# Fitting a minibinder to an anti-sigma factor antagonist

A methionine, with its long, flexible, sulfur-bearing side chain, sits on a helix of our target, an anti-sigma factor antagonist from Chloroflexota. Beside it lies a nonpolar patch bordered by arginines, which an 88-residue minibinder faces with its first and third helices.

Target sequence: MNVLLETLPEQIYRIAPQGRLDAVTVPALEAVIDEQLAARHFRLIIDLSEVAYISSSGLRALLRARRQAQVGGGDVALCAMNARVTEVFEMIGFNNLFRIFGTSAAAAAALAKIVPASH

Starting binder: NLEDAFEAIIELILDALENFDFDEIDDDDEEYREMMKHISRKYDKIADENFGEGDREDRREFRKQFRNAKRLMRAFVEDAKEARRRRQ

Predicted starting complex, target first:
Amino acid sequence: MNVLLETLPEQIYRIAPQGRLDAVTVPALEAVIDEQLAARHFRLIIDLSEVAYISSSGLRALLRARRQAQVGGGDVALCAMNARVTEVFEMIGFNNLFRIFGTSAAAAAALAKIVPASH
Amino acid sequence: NLEDAFEAIIELILDALENFDFDEIDDDDEEYREMMKHISRKYDKIADENFGEGDREDRREFRKQFRNAKRLMRAFVEDAKEARRRRQ
């Protein structure tokens, strides 16, 4: 699985997996997320524009990333989901937990408003 | 509060799906029904811990979302059954 990582202004990081997010492929996404969190990068965008399918394993990976980013004072924003992934997210209730945007630019703008913890 | 309740129930559901033995499913759904009994008891506990008397609207929204999540869980199980039949 290819996972693109892009550094954006204001210490925001875009993570863009490509293809299916299932039990076989999710570890590659988790590795990139874990590297960002270990580097104390807590404002993350998960860009789903190239994701055709997401399993329960993929959903769990996103939920855990959100929790860890929020512990660090940031958040995880989601963007660019197709109709099938959107339906899955609405059914499980991720629309109640995640900030979801049509584009990476909108997600970045929202994350830029989070004031980093000082001290 | 409502966000904490959503996170707790979503985490419970995803954990249950991860531990569910999709390769051992038969057509009578017994293992699925036992999983759903467990989740339903935990749903009641999560609701009681997060909502009080003044939270009627939040309880209704939480219940509505839980019904949607149950439909998703069933869909995952049915997809696994279909995939298994095609391999046989």

The structures here are predicted, and every reported effect rests on a computed assessment of the interface rather than a measurement. Each candidate edits the binder in the template, the best design so far.

## 1. E11Y + I13E

What happens when helix 1 takes a tyrosine and a glutamate through E11Y + I13E?

Result: The candidate scores below the template. Tyr11 keeps the glutamate's contact with target Leu63 but loses its salt bridge to target Arg67, while Glu13 brings a charge near the target's nonpolar Ile92. Either edit could be responsible.

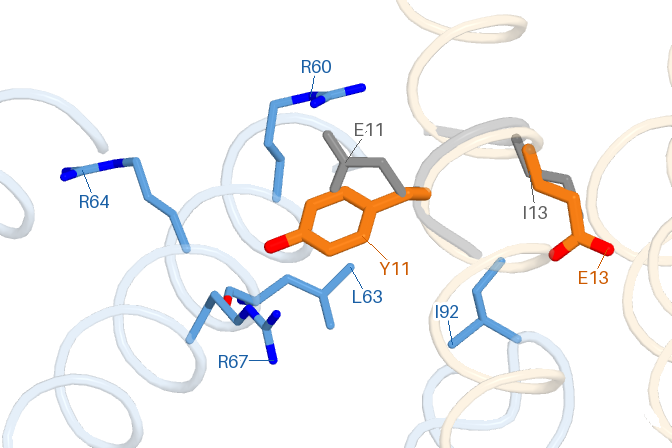
E11Y + I13E, with old side chains in gray, new ones in orange and target residues, including Leu63, Arg67 and Ile92, in blue. Here and below, any dashes link polar atoms that lie close in one sampled model; the discussion ignores those that don't recur across predictions.

## 2. Q65R

How does Q65R, a longer, charged side chain on helix 3, fare?

Result: It is predicted to destabilize the complex severely. Binder Gln65 hydrogen-bonds to target Asn96 and to the backbone of target Glu90 and Met91. Arginine may be unable to match that geometry, though the model gives no reliable placement to inspect.

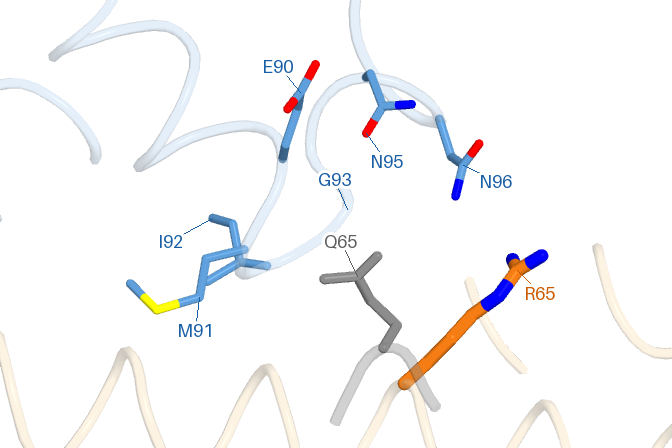
Q65R beside target Glu90, Met91, Gly93 and Asn96.

## 3. E7D + A69Y

What if E7D + A69Y shortens an acid on helix 1 and enlarges a residue on helix 3?

Result: Predicted binding is greatly reduced. In the template, Glu7 pairs with target Arg66 and Arg67, and Ala69 nestles against target Ile92 with a backbone hydrogen bond to target Met91. Aspartate may fall short, or tyrosine may not fit, but the new arrangement is too uncertain to tell.

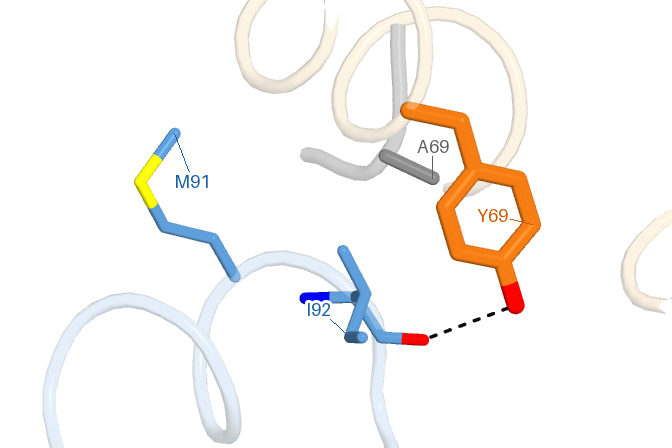
A69Y with target Met91 and Ile92.

## 4. R71P

What does R71P do within helix 3?

Result: This candidate scores far below the template. Pro71 rests on target Met91, which arginine only grazes, but binder Asn68 and Ala69 lose their packing on target Met91 and Ile92, respectively. Proline lacks the backbone hydrogen a helix needs, so distortion probably outweighs the contacts gained farther along.

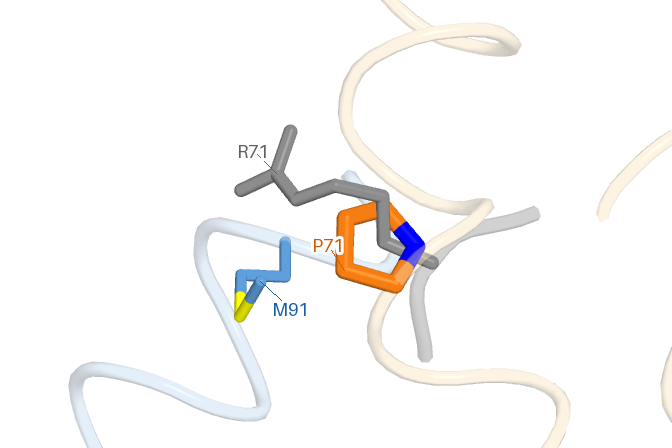
R71P next to target Met91.

## 5. E18L + Q65H

How does the complex respond to E18L + Q65H, on helices 1 and 3?

Result: The pair is predicted to diminish binding. Leu18 touches target Ser57 and Arg60 but gives up the salt bridge to that arginine. His65 hydrogen-bonds to the backbone of target Ile92 in place of glutamine's wider network. Both losses plausibly matter.

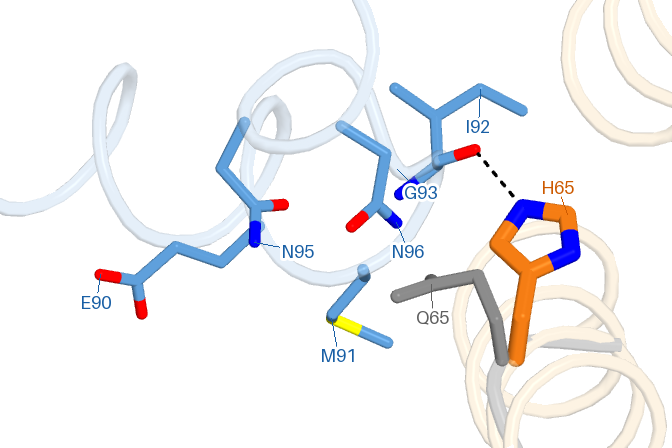
Q65H among target Glu90, Met91, Ile92 and Asn96.

## 6. N68L

What comes of N68L, a nonpolar replacement of similar size on helix 3?

Result: Predicted binding is improved, and this becomes the template. Both side chains lie against target Met91, but leucine is probably the better partner for a greasy methionine. Binder Phe76 also settles onto target Ser55, Ser56 and Leu59.

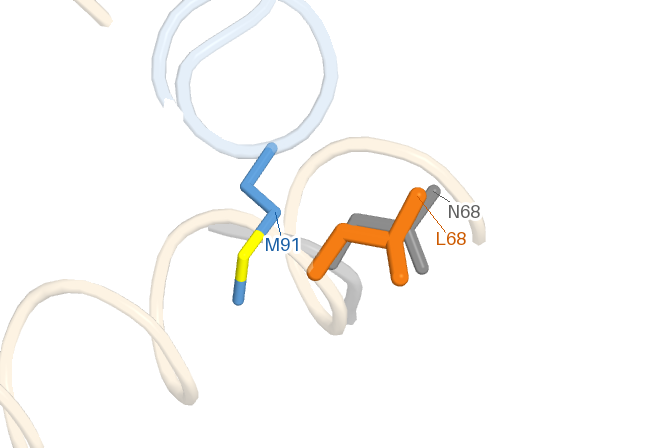
N68L beside target Met91.

## 7. D21P + F76Y

What about D21P + F76Y, with proline in a loop and a hydroxyl added on helix 3?

Result: The pair is predicted to stabilize the complex, and both edits are carried forward. Tyr76 retains the ring's packing and adds a hydrogen bond to the backbone of target Ile54. Binder position 21 has no consistent contact before or after, though proline could stiffen the loop, so the credit cannot be assigned.

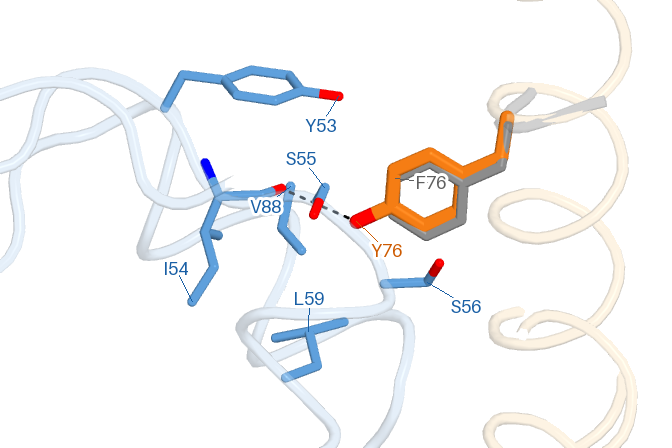
F76Y with target Ile54, Ser55, Ser56 and Leu59.

## 8. F6T + E11W

What if F6T + E11W removes an aromatic side chain from helix 1 and adds one farther along?

Result: Predicted binding is essentially unchanged, and the template stays. Thr6 touches target Leu97 instead of Asn96. Trp11 spreads over target Arg60, Leu63, Arg64 and Arg67 but cannot form glutamate's salt bridge. Gains and losses may cancel.

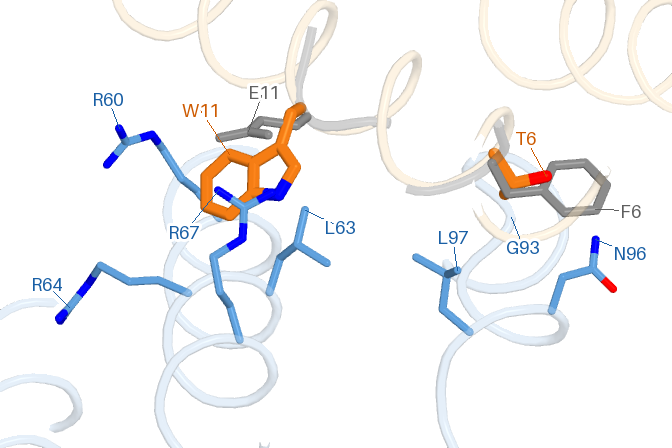
F6T + E11W with target Arg60, Leu63, Arg64, Arg67, Asn96 and Leu97.

## 9. F6Y

How does F6Y, which keeps the ring and adds a hydroxyl, compare?

Result: It scores above the template and replaces it. Tyr6 lies on target Asn96 as phenylalanine does, perhaps suiting that polar neighbor better. Binder Ile13 and Arg71 gain contact with target Ile92 and Met91, respectively, while binder Leu14 and Leu17 lose some packing, so the contacts offer no clear explanation.

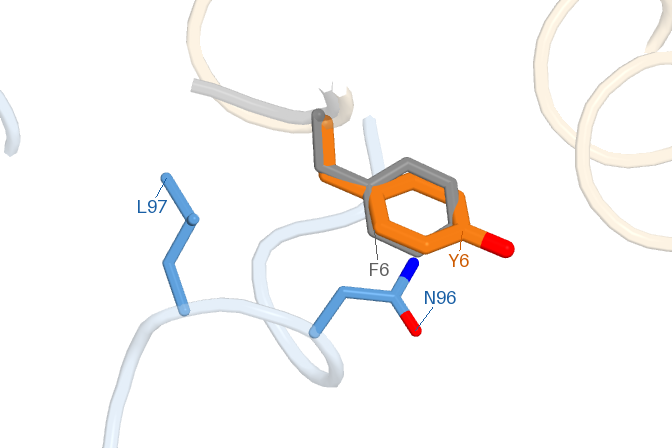
F6Y near target Asn96 and Leu97.

## 10. D27E

What is the effect of lengthening a loop acid with D27E?

Result: The candidate scores level with the template and is not kept. The charge is preserved, and neither side chain engages the target consistently.

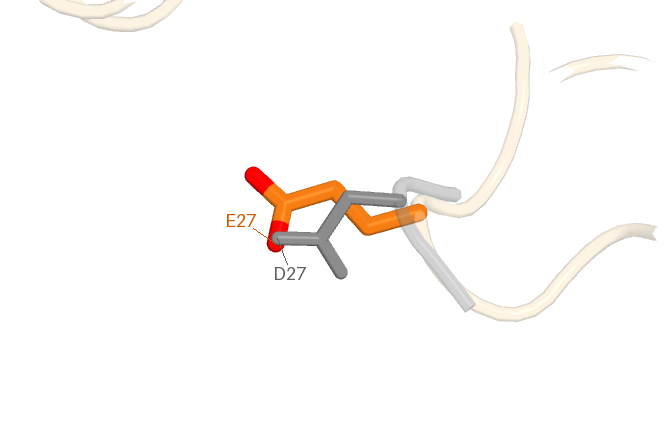
D27E, with no target residue near enough to draw.

## 11. L14I + D79E

What follows when L14I + D79E moves a side-chain branch on helix 1 and extends an acid on helix 3?

Result: Predicted binding is about the same, so the template stands. Ile14 keeps leucine's contacts with target Leu59 and Arg60 but loses Ser56. Glu79 hydrogen-bonds to target Tyr53, which aspartate hardly reaches, and pairs with target Arg84, without net benefit.

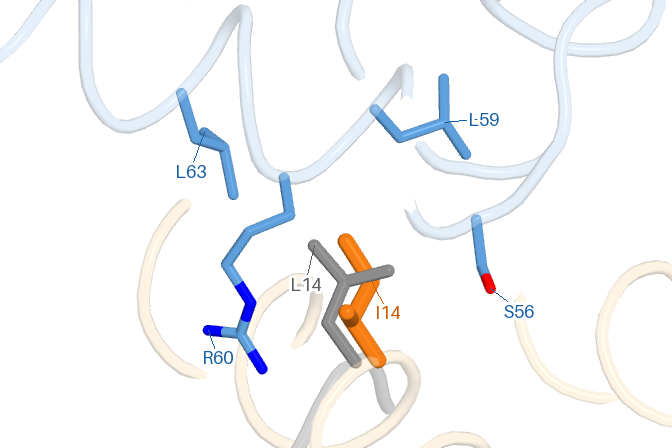
L14I facing target Ser56, Leu59, Arg60 and Leu63.

## 12. E3L + L14I

How does E3L + L14I, with both edits on helix 1, turn out?

Result: Predicted binding is reduced. Leu3 still touches target Leu97 but forfeits glutamate's salt bridge to target Arg66, and Ile14 again leaves target Ser56. Since L14I is tolerated in candidate 11, the lost charge pair is the likelier cause.

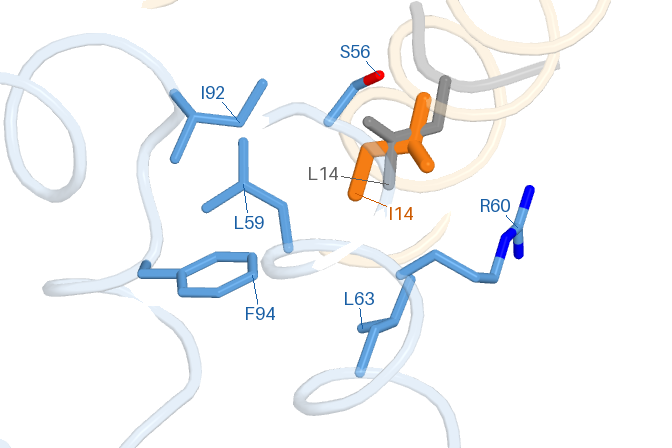
L14I with target Ser56, Leu59, Arg60, Ile92 and Phe94.

## 13. E11N

What happens when E11N puts a shorter, neutral amide on helix 1?

Result: Predicted binding is effectively unchanged, and the edit is left behind. In this template, Glu11 only brushes the target, so there may be little to lose. Asn11 hydrogen-bonds to target Arg60, and binder Asp4 picks up a salt bridge to target Arg67.

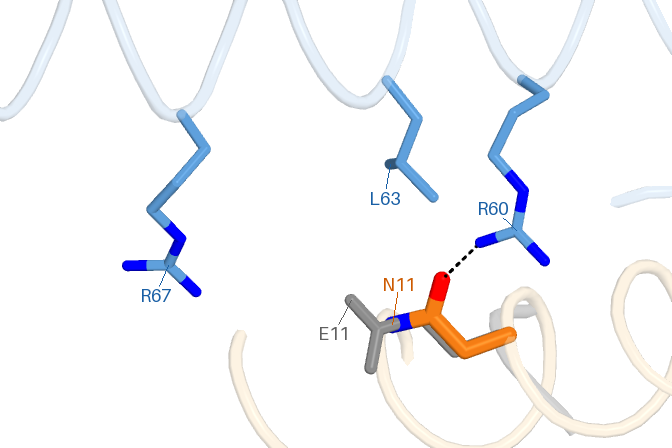
E11N near target Arg60, Leu63 and Arg67.

## 14. D79E

What does D79E do alone?

Result: It scores about even with the template, which stays. Glu79 again packs against target Tyr53 and hydrogen-bonds to it, but a bond at the rim may merely replace one with water. This also suggests that L14I is roughly neutral in candidate 11.

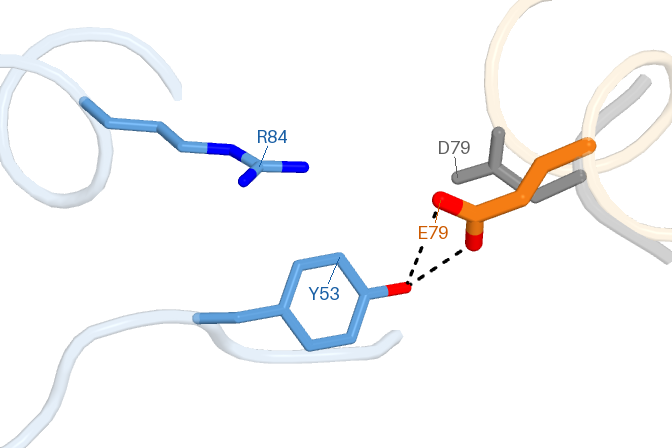
D79E with target Tyr53 and Arg84.

## 15. I10A + L14I

How does helix 1 take I10A + L14I?

Result: The pair is predicted to diminish binding sharply. Binder Ile10 fits against target Ile92, Gly93, Phe94 and Leu97, a patch that alanine scarcely reaches. Ile14 keeps leucine's partners here, which points toward position 10.

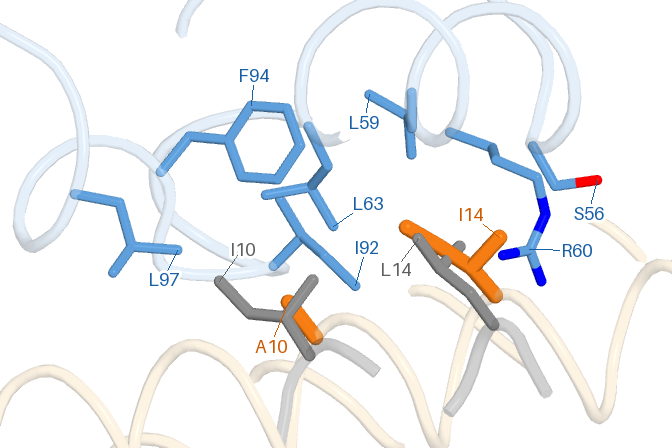
I10A + L14I with target Leu59, Arg60, Ile92, Phe94 and Leu97.

## 16. I10A

And what of I10A with binder Leu14 left in place?

Result: It too scores far below the template, so this edit suffices for a large loss. Alanine's methyl group probably leaves a gap over the nonpolar patch. Helix 3 is affected as well, with binder Ala69 and Arg71 losing their packing.

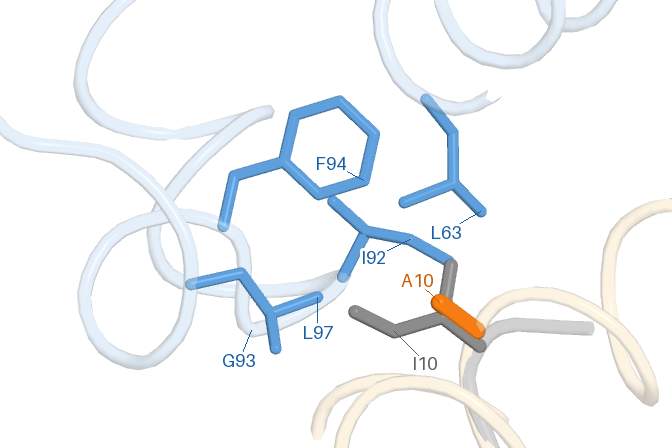
I10A opposite target Leu63, Ile92, Gly93, Phe94 and Leu97.

## 17. L14A

What does alanine do a helical turn away, in L14A?

Result: The edit is predicted to destabilize the complex strongly. Binder Leu14 covers target Ser56, Leu59 and Arg60, whereas alanine makes only glancing contact. Binder Ala69 and Leu72 also come away from target Ile92, suggesting that bulk here helps seat both helices.

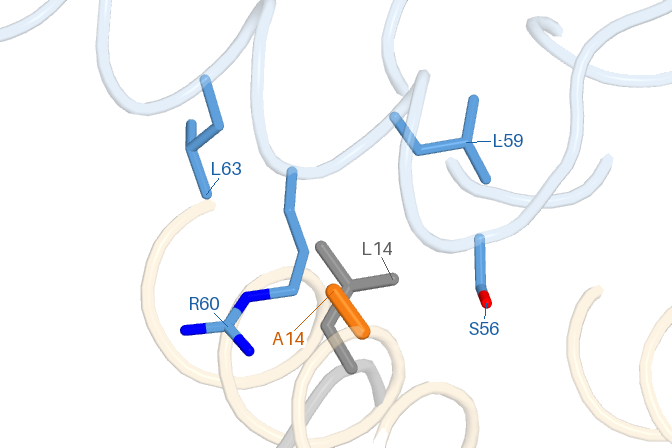
L14A with target Ser56, Leu59, Arg60 and Leu63.

## 18. I13V + L14I

How do the nonpolar swaps I13V + L14I fare side by side?

Result: The candidate scores below the template. The smaller Val13 still meets target Ile92, but binder Ala69 no longer does, and binder positions 14 and 76 lose target Ser56. Valine may loosen the packing, although it is not tested alone.

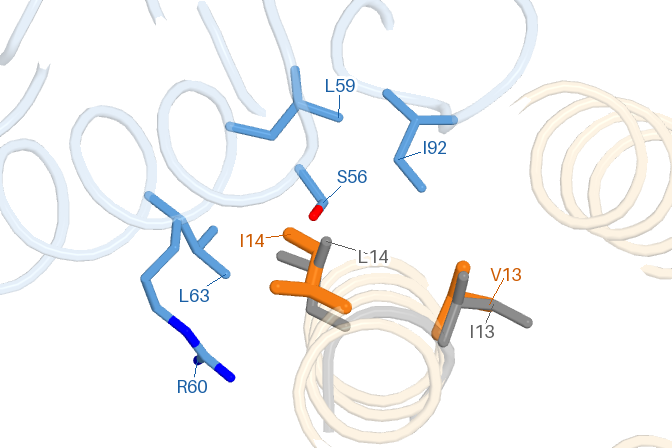
I13V + L14I beside target Ser56, Leu59, Arg60 and Ile92.

## 19. I10Q

What if I10Q supplies a longer, polar side chain on helix 1?

Result: Predicted binding is greatly reduced. Gln10 keeps much of isoleucine's packing and hydrogen-bonds to the backbone of target Ile92 and Gly93, while binder Glu7 loses its salt bridge to target Arg67. Burying an amide among nonpolar residues probably costs more than the new bonds repay.

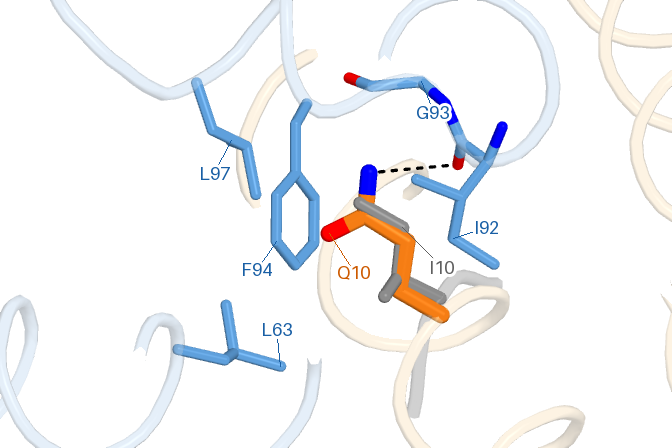
I10Q among target Ile92, Gly93, Phe94 and Leu97.

## What this target wants

The best design is candidate 9, which carries F6Y + D21P + N68L + F76Y. It scores far above the starting binder, and its interface is predicted with confidence.

Final binder: NLEDAYEAIIELILDALENFPFDEIDDDDEEYREMMKHISRKYDKIADENFGEGDREDRREFRKQFRLAKRLMRAYVEDAKEARRRRQ

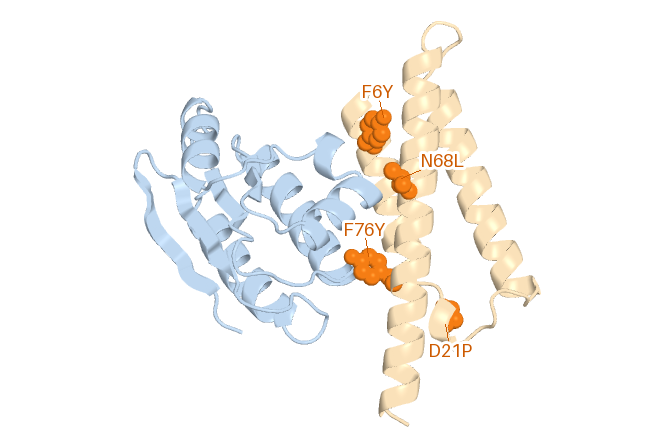
The final complex, with the target in pale blue, the binder in pale orange and side chains that differ from the start as orange spheres.

On helix 1, the predictions favor a bulky nonpolar center: Ile10 on the target's Ile92, Phe94 and Leu97, Leu14 on its Leu59 and Arg60, and probably Ile13 alongside. Isoleucine appears acceptable at position 14. Around this center, the favored design places Tyr6 on target Asn96 and sets Glu3, Glu7, Asp15 and Glu18 opposite the target's arginines.

On helix 3, they favor Gln65 for hydrogen bonds to the target backbone and Leu68 against target Met91, with small Ala69 and nonpolar Leu72 retained nearby. Tyr76 combines ring packing with a backbone hydrogen bond, though its predicted benefit is seen only together with binder Pro21.

The predictions argue against alanine at binder positions 10 or 14, a polar amide at 10, arginine at 65 and proline within helix 3. Extra contacts from binder positions 11 and 79 bring no evident gain.